# Questions for a Nanobody Facing a Helix-and-Loop Surface

The target is a DUF4358 domain-containing protein from *Holdemania*, and the binder is a nanobody. No experiment stands behind what follows: the structures and every effect on binding are a model's predictions. Residues are numbered sequentially along each chain shown.

Target sequence: MWRIGKIMKKWSVLIAAALMMTGCQSPAADNRSRSVAEVMNQLSQKADPEQTLVDVEADQIDAFYFFEQGEVLEQQLKMASDTRADQIAVFEVAHPDQARKVIESSLEAMQQQNANYFPEEAAKLKQACIMNKGAIFAVVVGEAADAVCSAGLE

Starting nanobody: QVQLVESGGGLVQAGGSLRLSCTASGYKVIIPIYAWYRQAPGKERELVAAIGILGGANYADSVKGRFTISRDNTKNTVSLQMDSLKPEDTAVYYCNADAYDRGTKEFLNFWGQGTQVTVSS

The two are predicted to dock like this:
């Protein structure tokens, strides 16, 4: 029996609410939590400077990352359109203490899917970088993953 | 349950072309990987081509440059364009799909019933 996956369709509303919830004032520096879009932009500049990755449509992200309904407030995914497993994912999550396991399980599933068809890409997925700052989680797969992980999220 | 239905097989002369098609039905699913396999009489089933959700493809060496796999996510279809066919391409061709069940957190693998391709010399 199949479950119908529920996609988080309220992104525009949640984006406005998320910004207000993270609106702690920091007069000396930009200390507020960054949005999914800000983090994606920064990670893309570091890990995909040639802009070879393409945006994945919201209704297709669930094929790769298996968050339950209501657990992701905002998400963006960029992936290669060829056979490379290279990707950047950014999530704002409702429960930060649970999100890493979901991301790890999703990456393991991608590894399993790729192992028979694209074995070098399956190996690359094992080296994924998973980072977070508060409720913002990010995943980088590709040659830049180690460097990005060493730098961390700002 | 996901059901896969192949079409487009048949008899063709060497040097000719066929286009196989496979439609997934049953549930509203996203299928991360489609593949085409083939099995000739007395041989093991072998991978011919695989395609990921964003269109990245891999091919068996024996078909590179002659076969092209493609997919249409809006119609839940995968196709195999087979050009420059050889008698050695004679086989039953099977559509294959990996689907993820979010409820059970399991990958499920589905097969079509197969379509015969016969290439005469």
């Amino acid at each position: 029996m199949w479950r119908i996956g529920k996609i988080m369709k309220k992104w525009s509303v949640l984006i406005a609410a998320a910004l207000m919830m993270t609106g702690c004032q920091s007069p000396a520096a930009d200390n507020r939590s960054r949005s999914v879009a800000e983090v994606m932009n920064q990670l893309s500049q570091k890990a995909d400077p040639e802009q070879t990755l393409v945006d994945v449509e919201a209704d297709q992200i669930d094929a790769f990352y298996f968050f339950e309904q209501g657990e992701v407030l905002e998400q963006q995914l960029k992936m290669a359109s060829d056979t490379r497993a290279d990707q950047i994912a950014v999530f704002e999550v409702a429960h930060p203490d649970q999100a890493r396991k979901v991301i790890e399980s999703s990456l393991e599933a991608m590894q399993q899917q790729n192992a028979n068809y694209f074995p070098e890409e399956a190996a690359k997925l094992k080296q994924a970088c998973i980072m977070n700052k508060g409720a913002i989680f990010a995943v980088v797969v590709g040659e830049a993953a180690d460097a990005v992980c060493s730098a961390g999220l700002e | 349950q996901v059901q896969l239905v192949e079409s487009g097989g048949g008899l063709v002369q060497a040097g000719g072309s066929l286009r196989l098609s496979c439609t997934a039905s049953g549930y509203k699913v996203i299928i991360p990987i489609y593949a085409w396999y083939r099995q000739a009489p007395g041989k093991e089933r072998e991978l011919v081509a695989a395609i990921g959700i964003l269109g990245g493809a891999n091919y068996a060496d024996s078909v590179k440059g002659r076969f092209t796999i493609s997919r249409d996510n809006t119609k839940n279809t995968v196709s195999l364009q087979m050009d420059s066919l050889k008698p050695e391409d004679t086989a039953v061709y099977y559509c294959n799909a990996d689907a993820y069940d979010r409820g059970t957190k399991e990958f499920l693998n589905f097969w079509g019933q197969g379509t015969q391709v016969t290439v005469s010399s």

How does the starting design sit? All three CDRs take part. In CDR1, I30 lies against target Q60, while P32 and I33 meet Q113 on a second helix; I33 also reaches Y117. In CDR2, I53 rests on target F64 and L54 on M79, and G56 forms a backbone-to-backbone hydrogen bond with S81. N58 bonds to the backbone of Y117 and touches F118. In CDR3, Y100 lies on F66, R102 bonds to the backbone of D62 and F67, and F107 covers A109, Q112 and Q113. Framework L47, with A35 and A50, completes the contact around Y117. This design is the first baseline.

## 1. Y27L, Y100D and D101I

What happens when three loop residues change together? In the baseline, Y100 packs against target F66, while Y27 and D101 have no steady target contact. The variant makes position 100 acidic and the other two greasy.

Result: The predicted effect is strongly negative, and the baseline stands. The model settles on no reliable placement, so there are no new contacts to read. Losing an aromatic ring beside F66 may contribute, but the three substitutions are not separated.

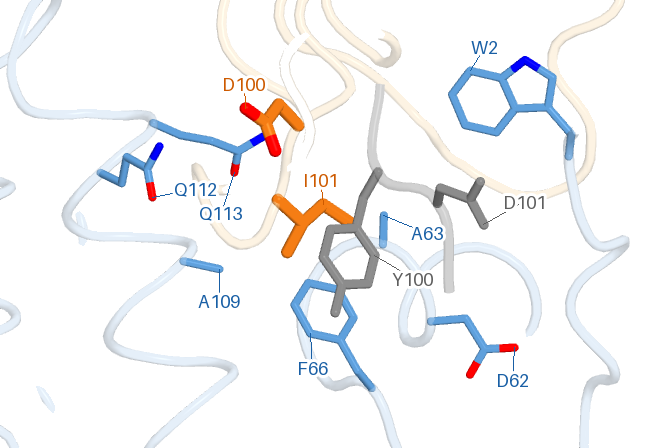
Close-up of Y100D and D101I, laid onto the earlier design's pose, near target F66, A109 and Q113; old side chains are gray, new ones orange and target residues blue. Each close-up shows one of several predicted models, with close polar atoms joined by dashes; the text counts only contacts that most of the models share.

## 2. I53V

Does a slightly smaller side chain serve in CDR2? I53 packs on target F64, and valine keeps the greasy character with less bulk.

Result: The calculation finds no real difference, so I53 stays in the baseline. V53 still packs on F64, and nearby L54 also touches S81. The likely reason is that both side chains are nonpolar and similar in size.

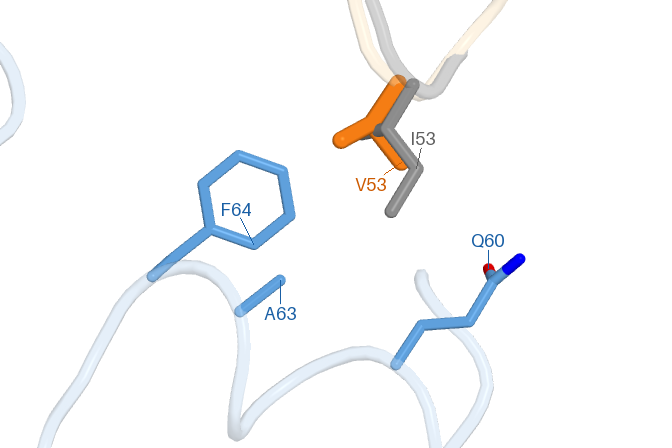
Close-up of I53V with target Q60, A63 and F64.

## 3. L54E

Can the neighboring position carry a charge? L54 packs on target M79, a nonpolar side chain. Glutamate is negatively charged.

Result: This variant falls far behind in the prediction, and L54 remains. No dependable pose emerges. A charged group probably makes a poor partner for M79.

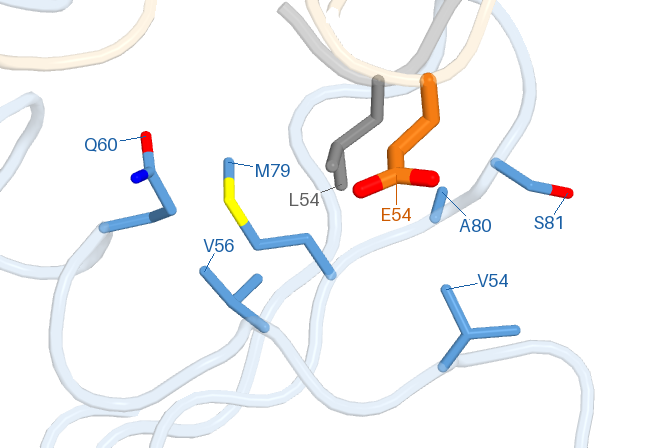
Close-up of L54E with target V54, V56, M79 and S81.

## 4. L108I

What does a change of branching do late in CDR3, at a residue without a steady target contact? L108I swaps one greasy side chain for another of equal size.

Result: The prediction is level, and the baseline is unchanged. I108 also makes no steady contact, though L54 gains a touch on S81. With similar chemistry and no direct role at the interface, a neutral outcome is unsurprising.

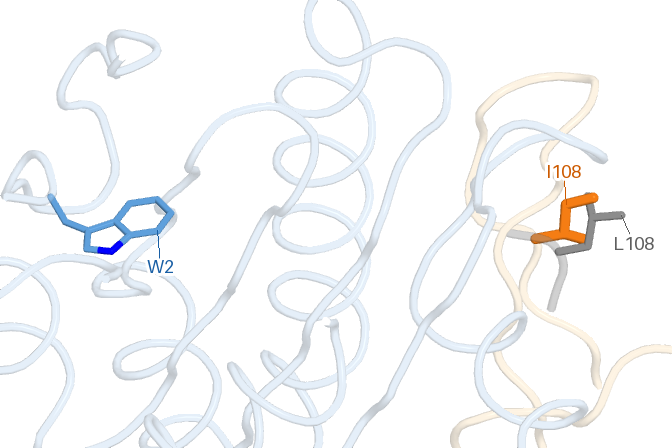
Close-up of L108I with target W2.

## 5. G56K

Could a long, positively charged side chain replace the hydrogen atom at G56? This glycine's backbone bonds to the backbone of target S81.

Result: The calculation strongly disfavors the substitution, so G56 stays. The modelled complex loses its confident placement. Glycine is the smallest residue, and the added bulk may not fit here.

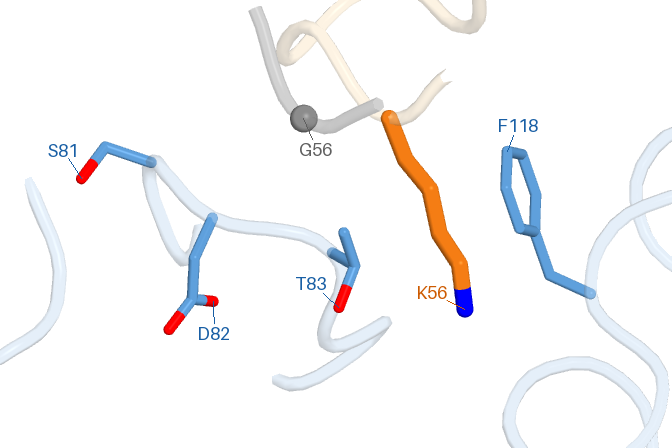
Close-up of G56K with target S81, D82, T83 and F118.

## 6. G56V, Y100F and L108F

What if three positions become more hydrophobic at once? G56 holds its backbone bond to target S81, Y100 packs on F66, and L108 has no steady contact. Y100F keeps the ring but removes its hydroxyl.

Result: The predicted effect is strongly negative, and the baseline is retained. The model offers no trustworthy pose. Bulk at position 56 is a plausible contributor, but this variant cannot assign the loss to any one substitution.

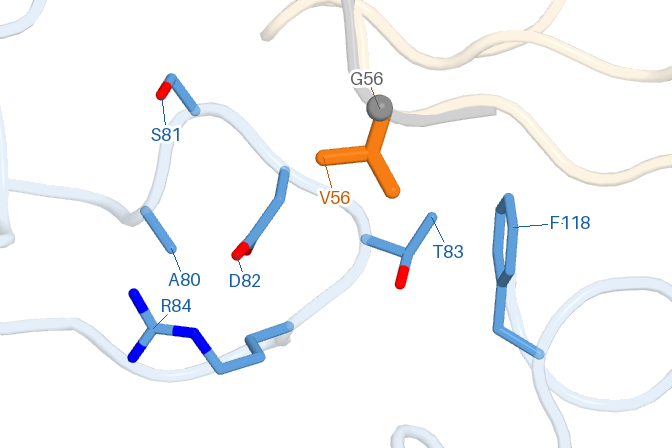
Close-up of G56V, laid onto the earlier design's pose, with target S81, D82, T83 and F118.

## 7. G56T

Would a smaller, polar side chain be accepted where glycine's backbone meets target S81? Threonine is far shorter than lysine and can form hydrogen bonds.

Result: It comes out far behind in the prediction, leaving G56 in place. Again the complex has no settled arrangement. Even a modest side chain seems to be too much at this position.

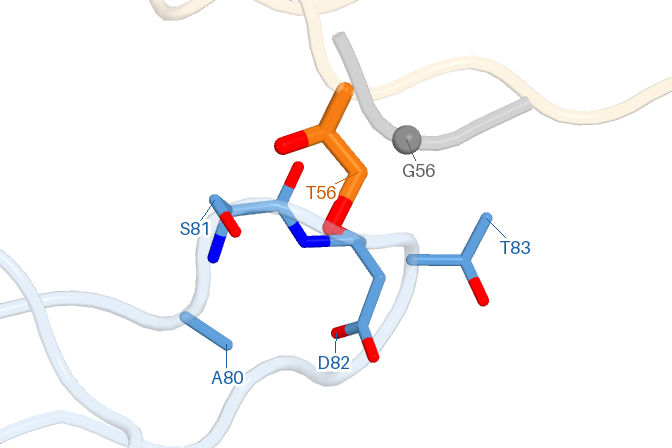
Close-up of G56T with target A80, S81, D82 and T83.

## 8. D98I

How much depends on an acidic residue at the edge of the contact? D98 makes only slight contact with target Q113 and Y117. Isoleucine removes its charge and adds greasy surface.

Result: The calculation strongly disfavors this variant, and D98 stays. No confident pose is available for comparison. The small original contact does not explain so large a loss.

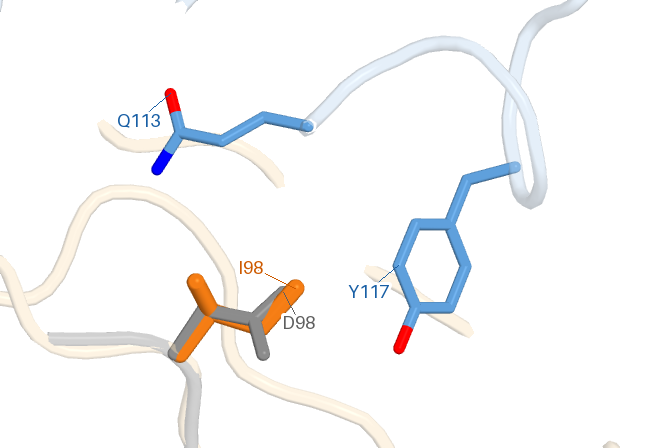
Close-up of D98I, laid onto the earlier design's pose, with target Q113 and Y117.

## 9. F107N

Does the second helix prefer a ring or an amide? F107 packs on target A109, Q112 and Q113. Asparagine is smaller and polar.

Result: The predicted effect is positive, and F107N joins the baseline. N107 keeps its contacts with Q112 and Q113 and adds a hydrogen bond to Q113. I33 now reaches N114 and F118, and A50 reaches F118, although N58 loses its bond to the Y117 backbone. An amide probably suits the polar glutamines better than a ring does.

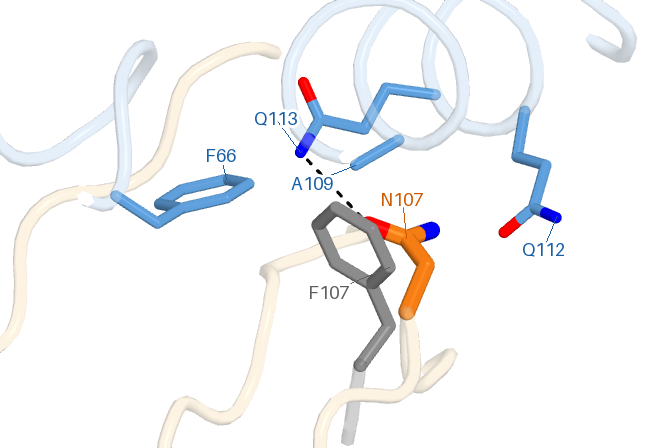
Close-up of F107N with target F66, A109, Q112 and Q113.

## 10. A50P, G56L and Y100W

Can larger or more rigid residues improve three contacts together? A50 touches target Y117 and F118, G56 bonds to S81 through its backbone, and Y100 packs on F66 and A109.

Result: The variant lands far behind in the prediction, so all three baseline residues remain. The model finds no reliable pose. Leucine again puts bulk at position 56, which may matter, but the individual effects are unresolved.

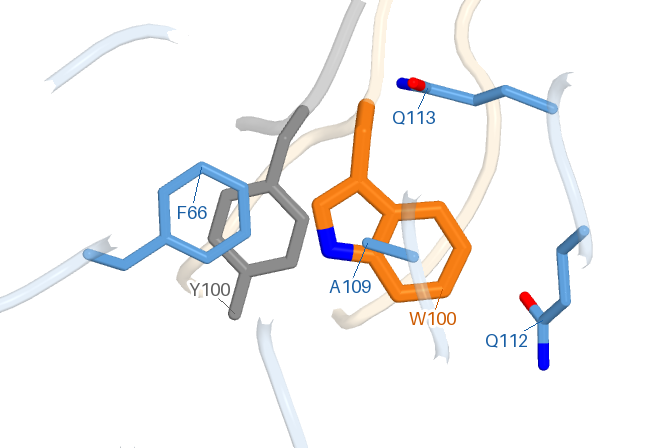
Close-up of Y100W with target F66, A109, Q112 and Q113.

## 11. P32T

What does a hydroxyl do in CDR1? P32 packs on target F64 and Q113; threonine offers hydrogen bonding in place of proline's ring.

Result: The calculation disfavors the substitution, and P32 stays. T32 bonds to Q113 and still packs on it, but the F64 contact goes. N107 gains a bond to Q112, while I33 loses N114 and F118, and A50 loses F118. The lost packing may outweigh the added polar contacts.

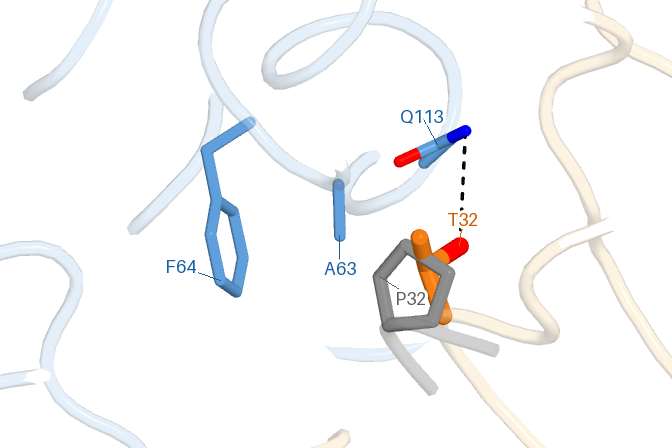
Close-up of P32T with target A63, F64 and Q113.

## 12. G56N

Can an amide work at G56, whose backbone bonds to target S81? Asparagine is polar and moderately sized.

Result: The predicted effect is strongly negative, and glycine is retained. Here there is a pose to inspect: N56 packs on T83 and F118, but the S81 bond is gone. V29 gains A63, while I30 loses A63, I33 loses N114 and A50 loses F118. The side chain's bulk probably disturbs the close backbone pairing.

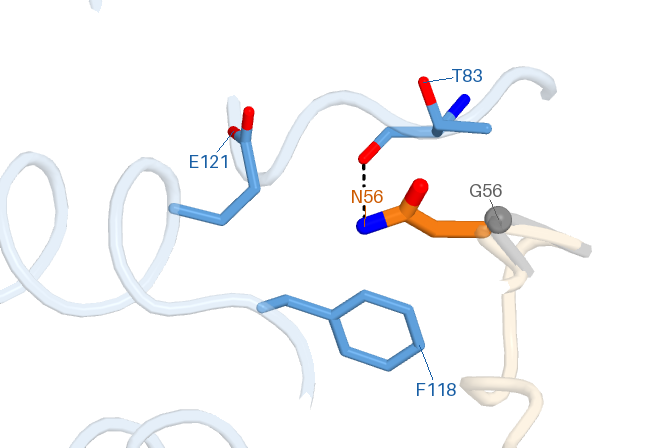
Close-up of G56N, with the old binder laid onto the new pose, near target T83, F118 and E121.

## 13. G52K

What can a long, positively charged side chain do elsewhere in CDR2? G52 has no steady target contact.

Result: The calculation favors this variant by a wide margin, and G52K enters the baseline. K52 bonds to the backbone of target T83 and R84 and packs on T83 and F118. Y37 gains a bond to Y117, and N58 regains one to its backbone; D98 loses Y117, and N107 loses its packing on Q112. Lysine's length and polarity probably let it use a loop that glycine's lack of a side chain left untouched.

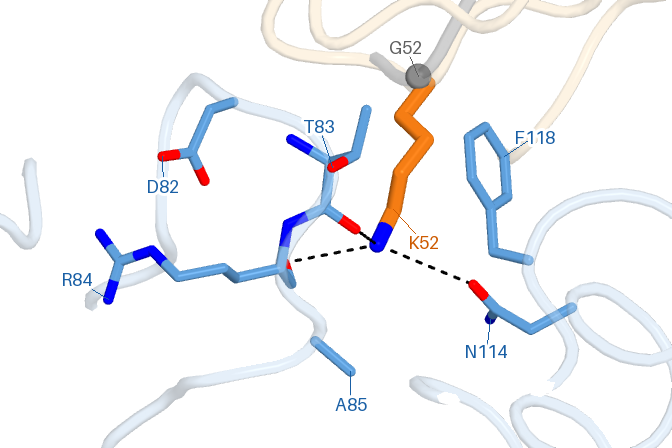
Close-up of G52K with target D82, T83, R84, N114 and F118.

## 14. A50V, K52Y and N58V

Can greasier contacts replace polar ones across CDR2? A50 packs on target Y117. K52 bonds to the backbone of T83 and R84 and packs on T83 and F118. N58 bonds to the Y117 backbone and packs on F118.

Result: This variant comes out behind in the prediction, leaving the baseline intact. V50 reaches both Y117 and F118, but Y52 keeps only T83 and V58 only F118. Y100 gains A109; I30 loses A63, and I33 loses N114 and F118. The missing hydrogen bonds may contribute, though the substitutions are not isolated.

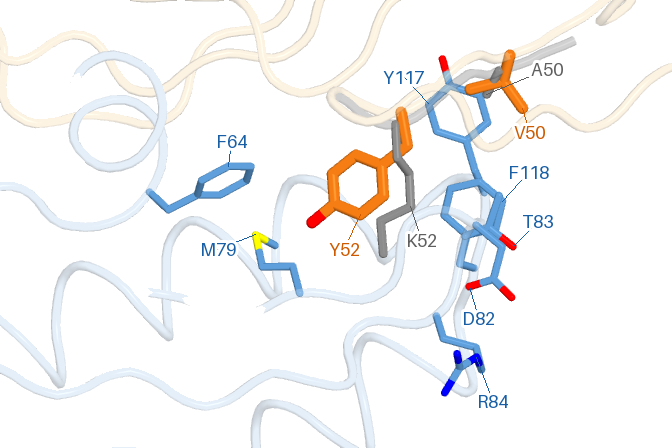
Close-up of A50V and K52Y with target T83, R84, Y117 and F118.

## 15. P32T

Does CDR1 respond differently now that K52 is present? P32 again packs on target F64 and Q113, and threonine again supplies a hydroxyl.

Result: The prediction is about even, so P32 stays. T32 packs on A63 and F64 and bonds to Q113. D98 regains Y117, while I33 loses F118 and Y37 loses its bond to Y117. Keeping F64 alongside the new polar contact may explain the milder outcome than before.

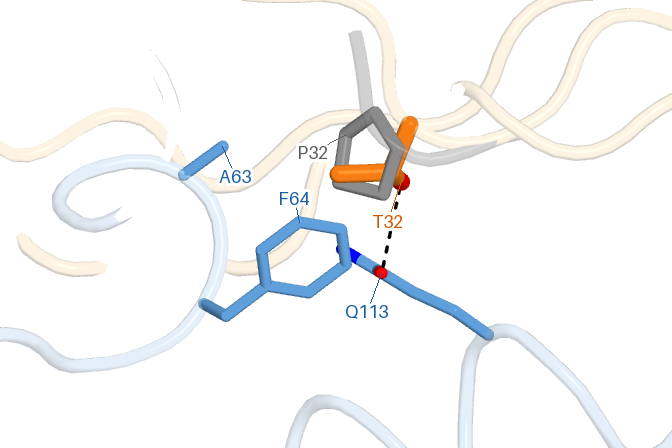
Close-up of P32T with target A63, F64 and Q113.

## 16. P32T, I53L and N58T

What if threonine at 32 comes with two further CDR2 changes? P32 packs on target F64 and Q113, I53 on Q60 and F64, and N58 packs on F118 while bonding to the Y117 backbone.

Result: The variant is favored by the calculation, and all three substitutions enter the baseline. T32 packs on A63 and bonds to Q113, L53 keeps Q60 and F64, and T58 keeps F118 without the Y117 bond. Y100 gains A109, but I33 loses N114 and F118. The contacts do not clearly explain the gain, which belongs to the set.

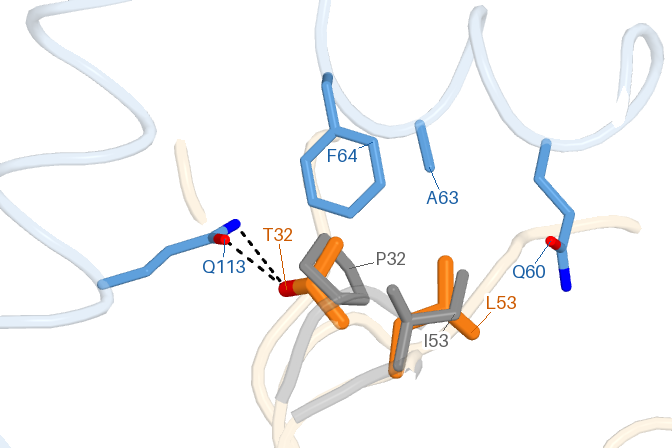
Close-up of P32T and I53L with target Q60, A63, F64 and Q113.

## 17. I33L

Is greasy character alone enough at position 33? I33 packs on target Q113 and Y117. Leucine has the same size but branches differently.

Result: The predicted effect is negative, and I33 remains. L33 keeps Y117 but loses Q113. Y100 gains D62 and A63, and R102 gains a bond to the D59 backbone; T32 loses A63, and K52 loses its packing on T83 and its bond to the R84 backbone. Side-chain shape probably matters here, since size and polarity barely change.

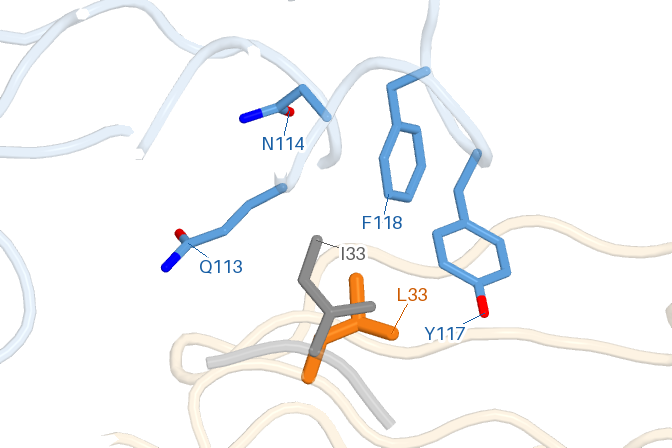
Close-up of I33L with target Q113, N114, Y117 and F118.

## Which design leads, and what does this target want?

The best design is the baseline from variant 16, carrying P32T, G52K, I53L, N58T and F107N. It comes out far ahead of the starting nanobody in the prediction, with a confidently modelled interface.

Best nanobody: QVQLVESGGGLVQAGGSLRLSCTASGYKVIITIYAWYRQAPGKERELVAAIKLLGGATYADSVKGRFTISRDNTKNTVSLQMDSLKPEDTAVYYCNADAYDRGTKENLNFWGQGTQVTVSS

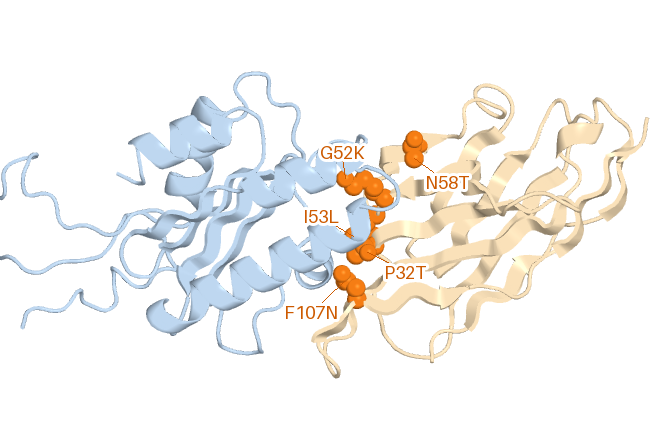
The whole final complex, with the target pale blue, the binder pale orange and the side chains that differ from the start shown as orange spheres.

The predictions favor a CDR2 that combines reach with restraint. Position 52 wants a long, polar side chain: lysine bonds to the backbone of target T83 and R84, and in the final model also to N114. Position 56 wants glycine, whose backbone pairs with S81; every larger residue tried there, alone or in company, falls far behind. Position 54 should stay greasy against M79, and a negative charge should be avoided. Position 53 accepts similar greasy residues beside F64.

Toward the second helix, asparagine at 107 suits Q112 and Q113 better than phenylalanine. Isoleucine at 33 is preferred to leucine, and D98 should not be made greasy, although its contacts do not show why. Threonine at 32 depends on its surroundings: it is behind in one baseline, even in another, and favored only alongside I53L and N58T. That set leaves the separate value of threonine at 58 open.

Y100 and A50 are best kept, with less certainty, because their replacements were tried only in groups. R102, bonding to the backbone of D62 and F67, and L47, packing on Y117, also help carry the interface, but neither was varied.